Client: The target is endoribonuclease Nob1 from Methanomicrobiales: MRLVLDSSAFFAGVSLEGSLFGGELCTTPSVVSELRDLSSKARFDLLCERGLRVIDPETESVRQVREVAVAMGEGSSLSTTDCEVLALALQCEAAVLSDDYALQNVGRSLHLRIIPLHQKGGRNIRWKFRCSGCGRYYGGPGECKVCGALIQRRLK

The starting minibinder is: SEEEMFELYKEFYRFEINFKKNILEFILMNLDLSDEQEDLIIEMYDMVEEFEDYLNSSDDLEELKERFEELKERFEEYKERLKELQ

A model of the two together, with the target as the first chain:
Amino acid sequence: MRLVLDSSAFFAGVSLEGSLFGGELCTTPSVVSELRDLSSKARFDLLCERGLRVIDPETESVRQVREVAVAMGEGSSLSTTDCEVLALALQCEAAVLSDDYALQNVGRSLHLRIIPLHQKGGRNIRWKFRCSGCGRYYGGPGECKVCGALIQRRLK
Amino acid sequence: SEEEMFELYKEFYRFEINFKKNILEFILMNLDLSDEQEDLIIEMYDMVEEFEDYLNSSDDLEELKERFEELKERFEEYKERLKELQ
């Protein structure tokens, strides 16, 4: 699965590795051209050594994103760089890493998955609680009433 | 001052753990994981929450630094295990 990085991923100094996604990191030439300071450039170089790809989005994808942004009233809020980030994500069916609100709003309208960097994410995890010994499900943590093993939180 | 330095480190660690939690939550909620992959991701999430609890109560910068380095080392170990499951 691919993750598309906007400029903020490089400015914030966040350590990223594609291994968590089982896939690759991507960005656009316009994002790269915005990296002006030495530390952002160093992070870009390091990520390229680890497989970051720079991919120019297709003109049709860019046009699609711009049309949706205008329809939502975000046409002036969404920069050309952010528009190209979303376009790349759309054509690649990738998630997008960004704290930019306009990018996030338009991306969600395009049914793209958005990961914030430093914003507290939506903590809508609905934990299930499953016995580690027998697999029975419960309403919360504790000890299994049947086998006595620890009840642990799970997503599935 | 030492107090200002301590607060800067705590702010940095909060940024780091928020990002780690955001990534792990995304993986849990949006990817189709095997039971073994889910176990590893939840263990990583537990590690971040344990560090966050320590961060919120800490008054010792050097111990805080040590615990963060331990978290990073364990994260790299788990990333390698996840890579092998792909």
């Amino acid at each position: 699965m691919r993750l598309v990085l906007d400029s903020s991923a490089f400015f914030a100094g966040v350590s990223l590795e594609g291994s968590l996604f089982g896939g690759e990191l991507c960005t656009t030439p316009s994002v790269v051209s915005e990296l002006r300071d030495l530390s952002s450039k160093a992070r870009f170089d390091l990520l390229c050594e680890r497989g970051l790809r720079v991919i120019d989005p297709e003109t049709e994808s860019v046009r699609q994103v711009r049309e949706v942004a205008v329809a939502m009233g975000e046409g002036s809020s969404l920069s050309t760089t952010d528009c190209e980030v979303l376009a790349l994500a759309l054509q690649c069916e990738a998630a997008v890493l960004s704290d930019d609100y306009a990018l996030q709003n338009v991306g969600r309208s395009l049914h793209l998955r958005i990961i914030p960097l430093h914003q507290k994410g939506g903590r809508n995890i609905r934990w299930k609680f499953r016995c580690s010994g027998c697999g029975r499900y419960y309403g919360g943590p504790g000890e299994c009433k049947v086998c006595g093993a620890l009840i642990q939180r799970r997503l599935k | 001052s030492e107090e200002e330095m301590f607060e800067l480190y705590k702010e940095f660690y909060r940024f780091e753990i928020n990002f780690k939690k955001n990534i792990l939550e995304f993986i849990l909620m949006n990817l189709d994981l095997s039971d073994e992959q889910e176990d590893l991701i939840i263990e990583m999430y537990d590690m971040v929450e344990e560090f966050e609890d320590y961060l919120n109560s800490s008054d010792d910068l050097e111990e805080l630094k040590e615990r963060f380095e331990e978290l990073k080392e364990r994260f790299e170990e788990y990333k390698e295990r996840l890579k092998e499951l792909q």

Consultant: All structures and binding outcomes here are computed predictions rather than measurements.

Client: After p.Ile23Leu + p.Phe26Tyr + p.Met29Glu + p.Lys79Ser, how well does it bind?

Consultant: Less well, the model predicts. The parent's Ile23 and Phe26 rest against target Phe21 and Ile115, its Met29 meets target Ile125, and its Lys79 pairs with target Glu17. The mutant cannot be placed reliably, so the cause is unclear.

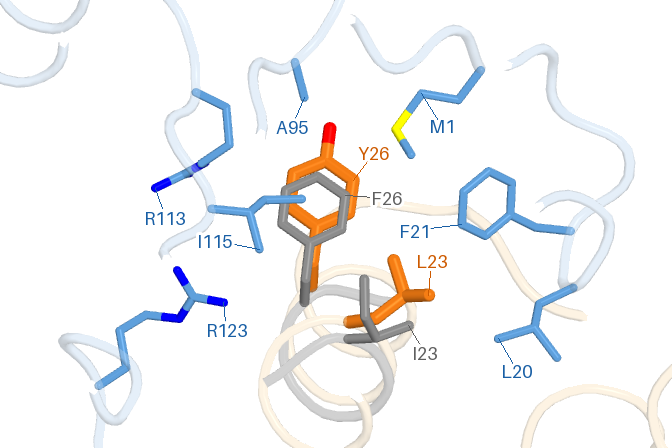
The p.Phe26Tyr + p.Ile23Leu changes, old side chains gray and new ones orange, with target Phe21, Arg113 and Ile115 in blue. In every panel, a dashed line is a polar contact in that particular model; only those that persist from model to model count as bonds in the text.

Client: How would p.Phe15Glu + p.Phe19Leu + p.Glu38Gln change engagement?

Consultant: Predicted engagement is about unchanged, so the parent stays. That is surprising, since binder Phe19 lies among hydrophobic target residues Val14, Leu16, Leu97 and Leu117, and binder Glu38 forms salt bridges with target Arg154 and Lys156. No dependable pose explains the tolerance.

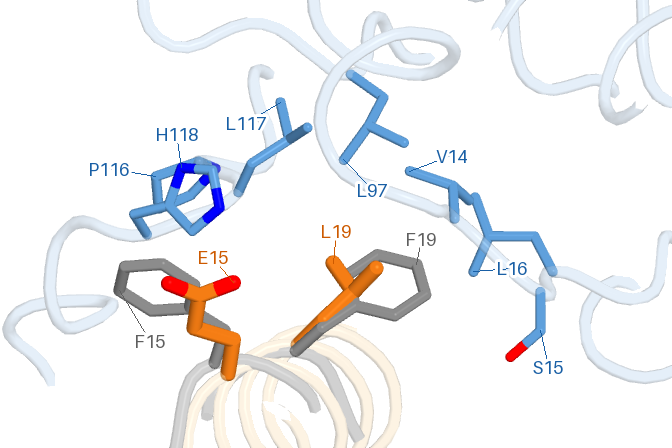
The p.Phe19Leu + p.Phe15Glu changes with target Val14, Leu16, Leu117 and His118.

Client: Describe how the p.Gln86Asn mutant binds compared with the parent.

Consultant: About equally in the prediction, so it is not kept. The shorter amide at the binder's end loses a hydrogen bond to the target's Ser19 backbone, which apparently matters little.

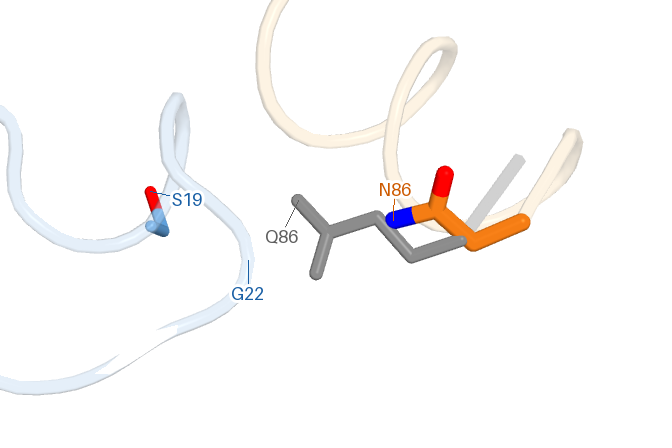
The p.Gln86Asn change with target Ser19 and Gly22.

Client: Is p.Phe15His a good or bad idea for binding?

Consultant: Good: predicted affinity rises, and this becomes the parent. On the binder's first helix, histidine still leans against target His118, while binder Asn18 gains contact with target His118 and Gln119. A smaller ring may let the helix settle closer to that loop.

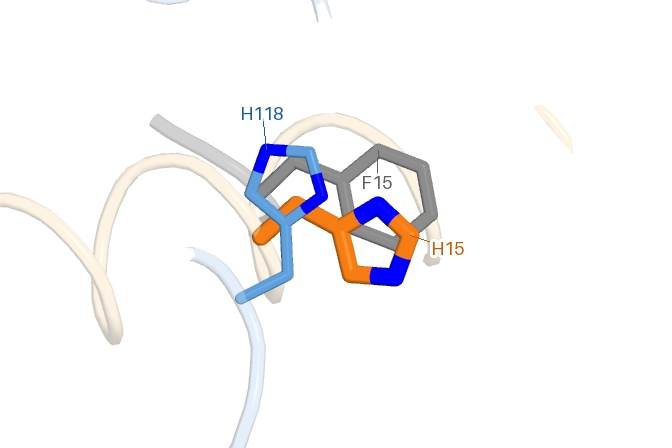
The p.Phe15His change beside target His118.

Client: Tell me whether p.Phe19Tyr + p.Asn22Gln + p.Phe26Leu + p.Tyr45Trp leaves binding better or worse.

Consultant: Far worse, by prediction, with no trustworthy pose. Binder Asn22 hydrogen-bonds to the target backbone at Pro116, Leu117, Gln119 and Gly121, and glutamine may be too long for that fit. A hydroxyl on the binder's Phe19 ring could also suit its hydrophobic surroundings poorly, but no change is isolated.

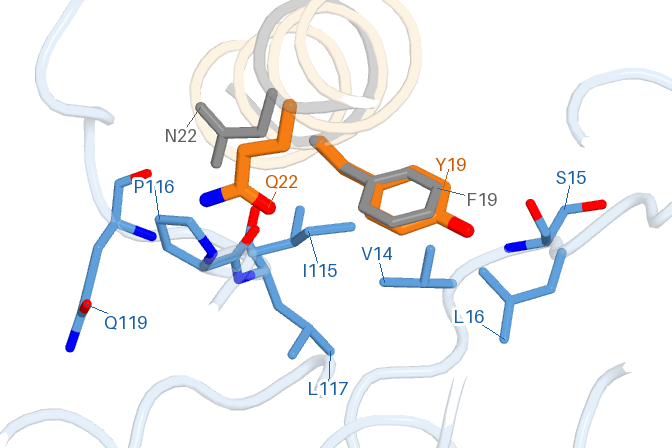
The p.Asn22Gln + p.Phe19Tyr changes laid onto the parent's pose, with target Leu16, Pro116 and Gln119.

Client: How well does it bind after p.Leu31Asp + p.Glu38Leu + p.Ile42Thr + p.Glu49Arg?

Consultant: Predicted binding falls. On the parent's second helix, Glu38 pairs with target Arg154, Ile42 meets target Trp127, and Glu49 pairs with target Arg153. Removing or reversing negative charge beside this basic stretch plausibly hurts, although the mutant's placement is uncertain.

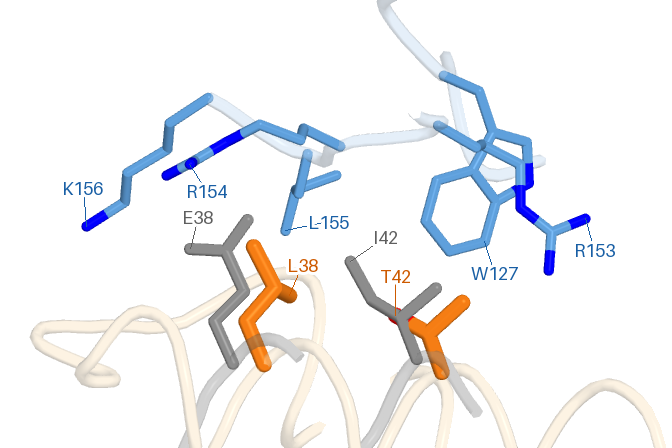
The p.Glu38Leu + p.Ile42Thr changes with target Trp127, Arg153 and Arg154.

Client: What would p.Leu31Tyr + p.Glu38Leu + p.Asp46Ser + p.Leu82Ala do to engagement?

Consultant: It greatly weakens modelled engagement. Leucine cannot make binder Glu38's hydrogen bonds to the backbone of target Leu155 and Lys156, nor can serine replace binder Asp46's salt bridge with target Arg153. Lost acids are again suspects, with no reliable pose to confirm it.

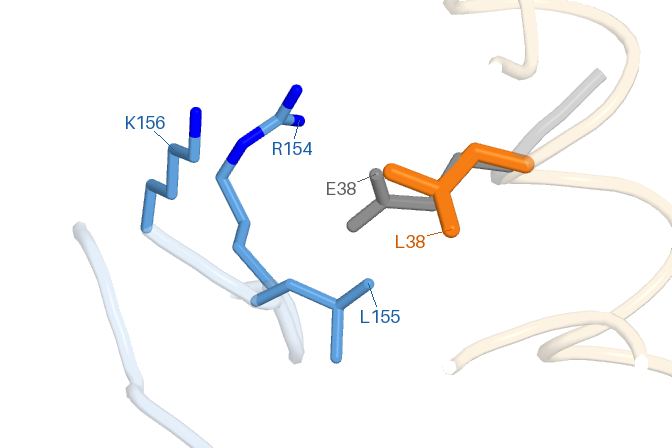
The p.Glu38Leu change with target Arg154, Leu155 and Lys156.

Client: How does the p.Leu8Tyr mutant compare with the parent?

Consultant: It is expected to bind much the same, and is set aside. Neither side chain, early in the binder's first helix, makes lasting contact with the target.

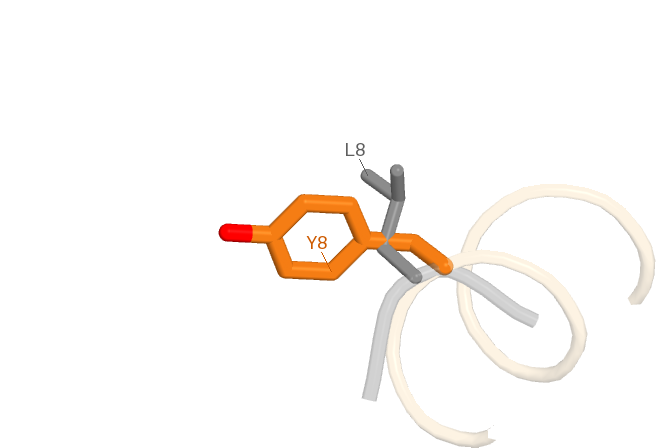
The p.Leu8Tyr change, with no target residue near enough to draw.

Client: And p.Lys83Asp, good idea or bad?

Consultant: Neither, really: predicted binding holds steady and the parent stays. Lysine on the binder's third helix lies against target Ser19, whereas aspartate only grazes it, so that contact seems dispensable.

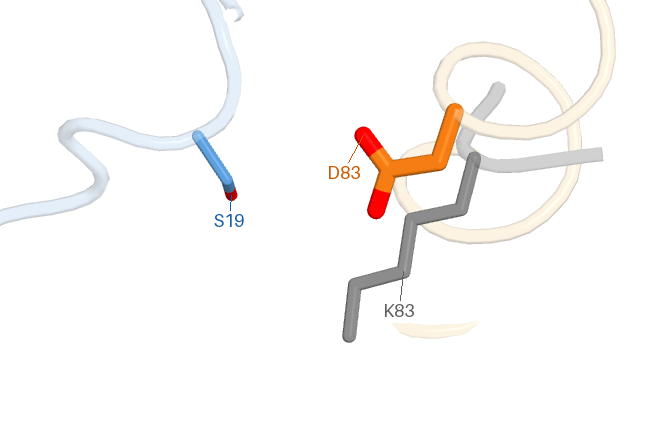
The p.Lys83Asp change beside target Ser19.

Client: Is binding better or worse with p.Lys21Trp + p.Glu25Phe + p.Phe26Val + p.Gln86His?

Consultant: Computed binding is about equal, so none is kept. The pose shifts, and binder Trp21 lies along target Arg123, replacing a like charge. However, binder Phe25 loses the salt bridge to that arginine, and binder Val26 retains only target Ile115 from a broad patch. Gains and losses may cancel.

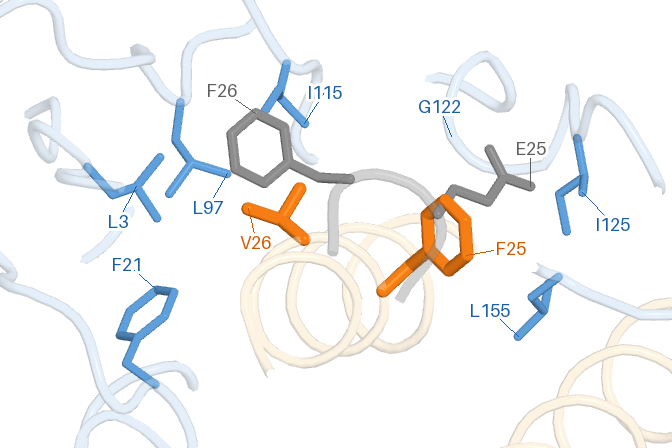
The p.Phe26Val + p.Glu25Phe changes with target Phe21, Ile115 and Ile125.

Client: After p.Phe12Lys + p.Phe26Tyr + p.Met29Glu + p.Lys79Arg, how well does it bind?

Consultant: Better in the prediction, making this the new parent. Binder Glu29 trades contact with target Ile125 for a salt bridge to target Arg123, while binder Tyr26 still covers target Met1, Ala95, Arg113 and Ile115. Binder Arg79 keeps target Leu20 but loses the pairing with target Glu17, and binder Lys12 makes no stable contact. The new bridge may help, but the credit belongs to the set.

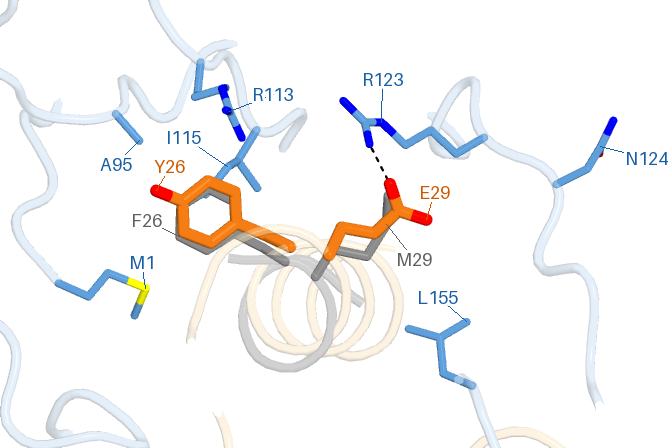
The p.Phe26Tyr + p.Met29Glu changes with target Arg113, Ile115 and Arg123.

Client: How would p.Asn18Asp alter engagement?

Consultant: It sharply weakens predicted engagement. Binder Asn18 hydrogen-bonds to the backbone of target His118 and rests against target Gln119 and Lys120. Aspartate scarcely reaches that loop, and binder Glu29's salt bridge disappears too. With size nearly unchanged, the amide's ability to donate a hydrogen bond probably matters.

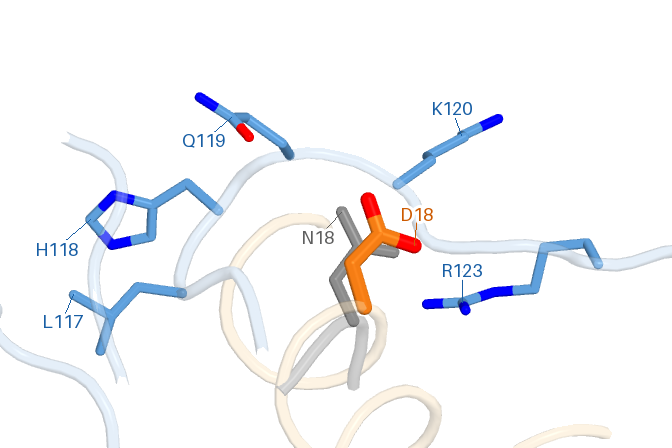
The p.Asn18Asp change with target His118, Gln119 and Lys120.

Client: Describe the binding of p.Ile23Leu alone against the parent's.

Consultant: It is modelled as weaker. Binder Ile23 touches target Leu20 and Ile115, but leucine loses the latter, suggesting that where the side chain branches matters. This may also have hurt the first mutant.

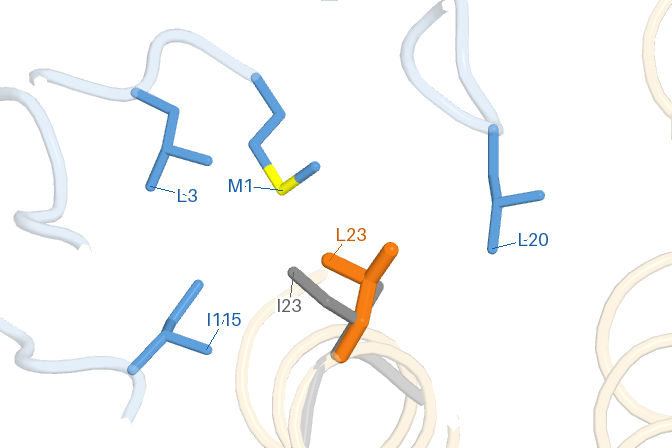
The p.Ile23Leu change with target Leu20 and Ile115.

Client: Good or bad idea: p.Tyr26Ala + p.Asn30Thr + p.Met44Gln?

Consultant: Bad; predicted binding drops steeply. Without its ring, binder position 26 loses target Ala95 and Arg113, and binder Thr30 lacks asparagine's hydrogen bond to that arginine. Both losses could contribute, whereas binder Met44 only brushes target Leu20 to begin with.

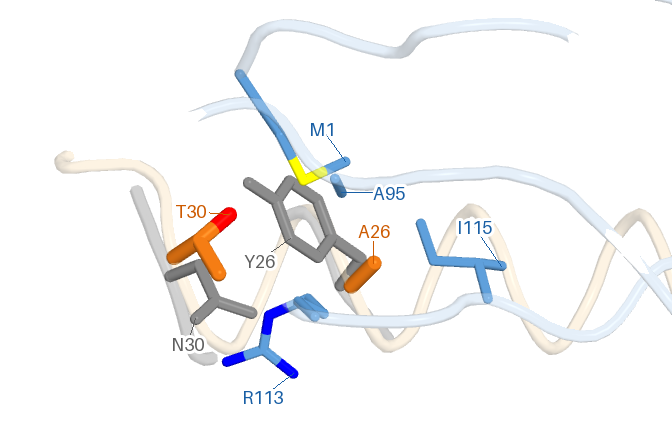
The p.Tyr26Ala + p.Asn30Thr changes with target Met1, Ala95, Arg113 and Ile115.

Client: Does p.Asn30His leave binding better or worse?

Consultant: Worse, according to the model. At the end of the binder's first helix, histidine still touches target Arg113 but loses the hydrogen bond. That arginine seems to need a well-placed acceptor.

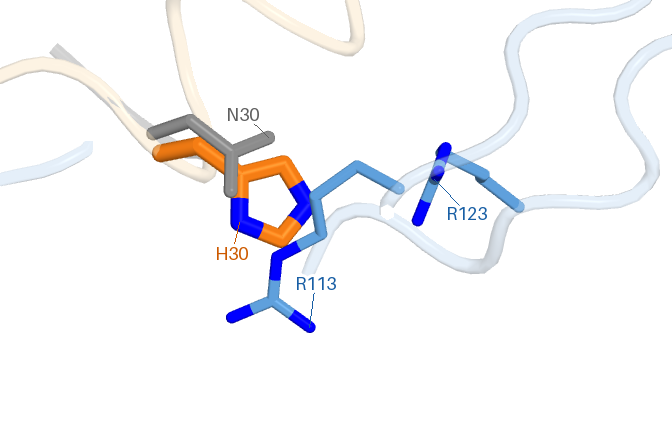
The p.Asn30His change with target Arg113 and Arg123.

Client: With p.Glu16Asp + p.Lys20Arg + p.Asn22Leu + p.Ile42Phe, how well does it bind?

Consultant: Far less well in the prediction, and no convincing pose emerges. Leucine's side chain cannot reproduce binder Asn22's hydrogen bonds to the target loop. Shortening binder Glu16 might also break its bonds to target Ser15, and binder Phe42 might crowd target Trp127.

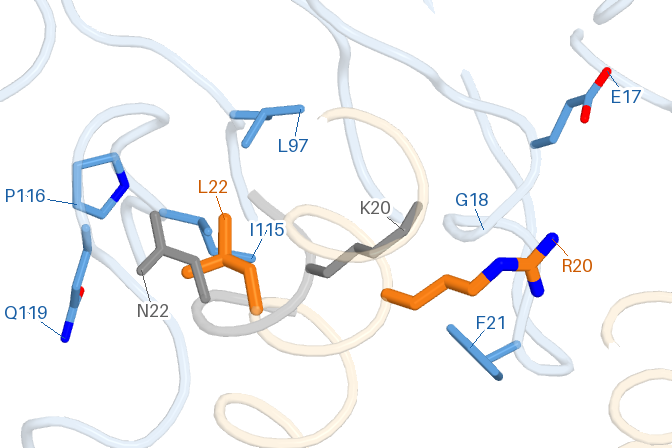
The p.Asn22Leu + p.Lys20Arg changes with target Glu17, Pro116 and Gln119.

Client: How would p.Lys21Leu + p.Asn30Asp + p.Leu82Tyr affect engagement?

Consultant: It greatly strengthens predicted engagement, and this becomes the parent. Binder Asp30 turns the hydrogen bond with target Arg113 into a salt bridge. Binder Leu21 settles against target Arg123, where lysine offers a like charge and no lasting contact, and binder Tyr82 keeps leucine's contact with target Phe21. Better charge matching is a plausible reason, though no change is tested alone.

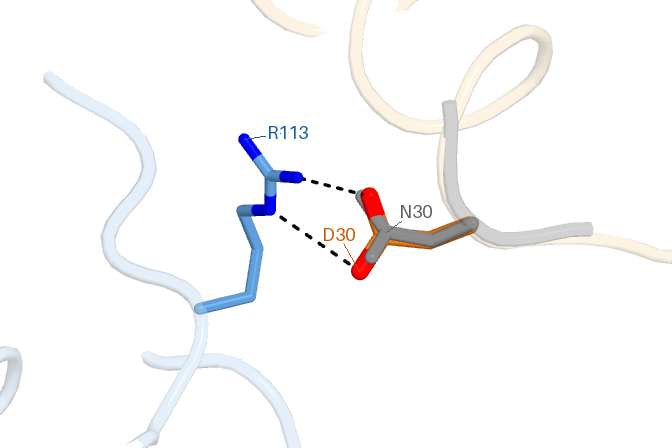
The p.Asn30Asp change beside target Arg113.

Client: How does p.Ile41Met + p.Asp46Glu + p.Ser58Ala bind relative to that parent?

Consultant: About as tightly, by prediction, so the parent stays. Binder Met41 preserves contact with target Phe21, binder Glu46 preserves the salt bridge with target Arg153, and binder loop position 58 remains outside the interface.

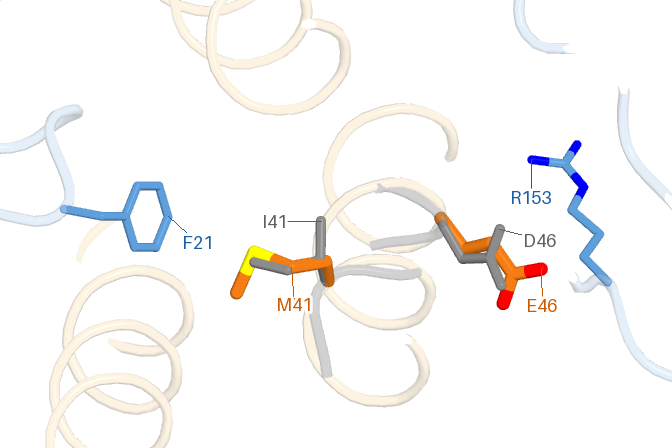
The p.Asp46Glu + p.Ile41Met changes with target Phe21 and Arg153.

Client: Which design is best overall?

Consultant: The one carrying p.Phe12Lys + p.Phe15His + p.Lys21Leu + p.Phe26Tyr + p.Met29Glu + p.Asn30Asp + p.Lys79Arg + p.Leu82Tyr. It has a confidently modelled interface and is predicted to bind far better than the start: SEEEMFELYKEKYRHEINFKLNILEYILEDLDLSDEQEDLIIEMYDMVEEFEDYLNSSDDLEELKERFEELKERFEEYRERYKELQ

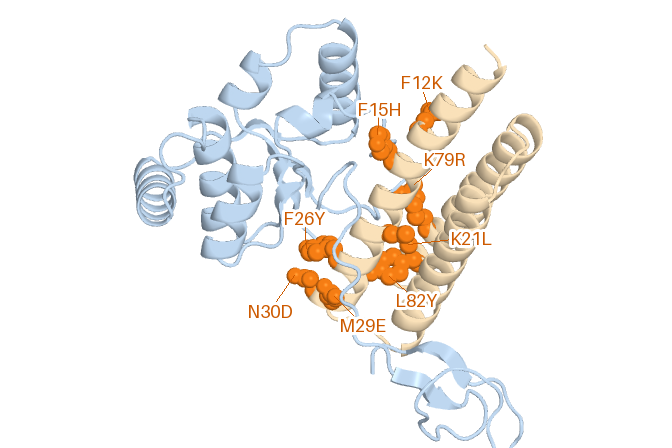
The whole final complex, target pale blue and binder pale orange, with side chains that differ from the start as orange spheres.

Client: What does this target want from a binder?

Consultant: The predictions favor a first helix with short amides, Asn18 and Asn22, bonding to the target backbone between Pro116 and Gly121, and with His15 against target His118. For hydrophobic contact, they favor the binder's beta-branched Ile23 and a ring at position 26, both against target Ile115. Binder Phe19 occupies the patch around target Leu16, although smaller residues at binder positions 19 and 26 are tolerated in some combinations.

They also favor acids facing the target's basic residues: binder Glu29 and Asp30 by target Arg113, and binder Glu38, Asp39, Asp46 and Glu49 along target Arg153 to Lys156. Uncharged binder Leu21 appears to suit target Arg123.

On the binder, they argue against aspartate at 18, leucine at 23 and histidine at 30, each unfavorable alone. Less certainly, because those changes come in groups, they discourage replacing Asn22, cutting position 26 to alanine, or stripping several acids from the second helix.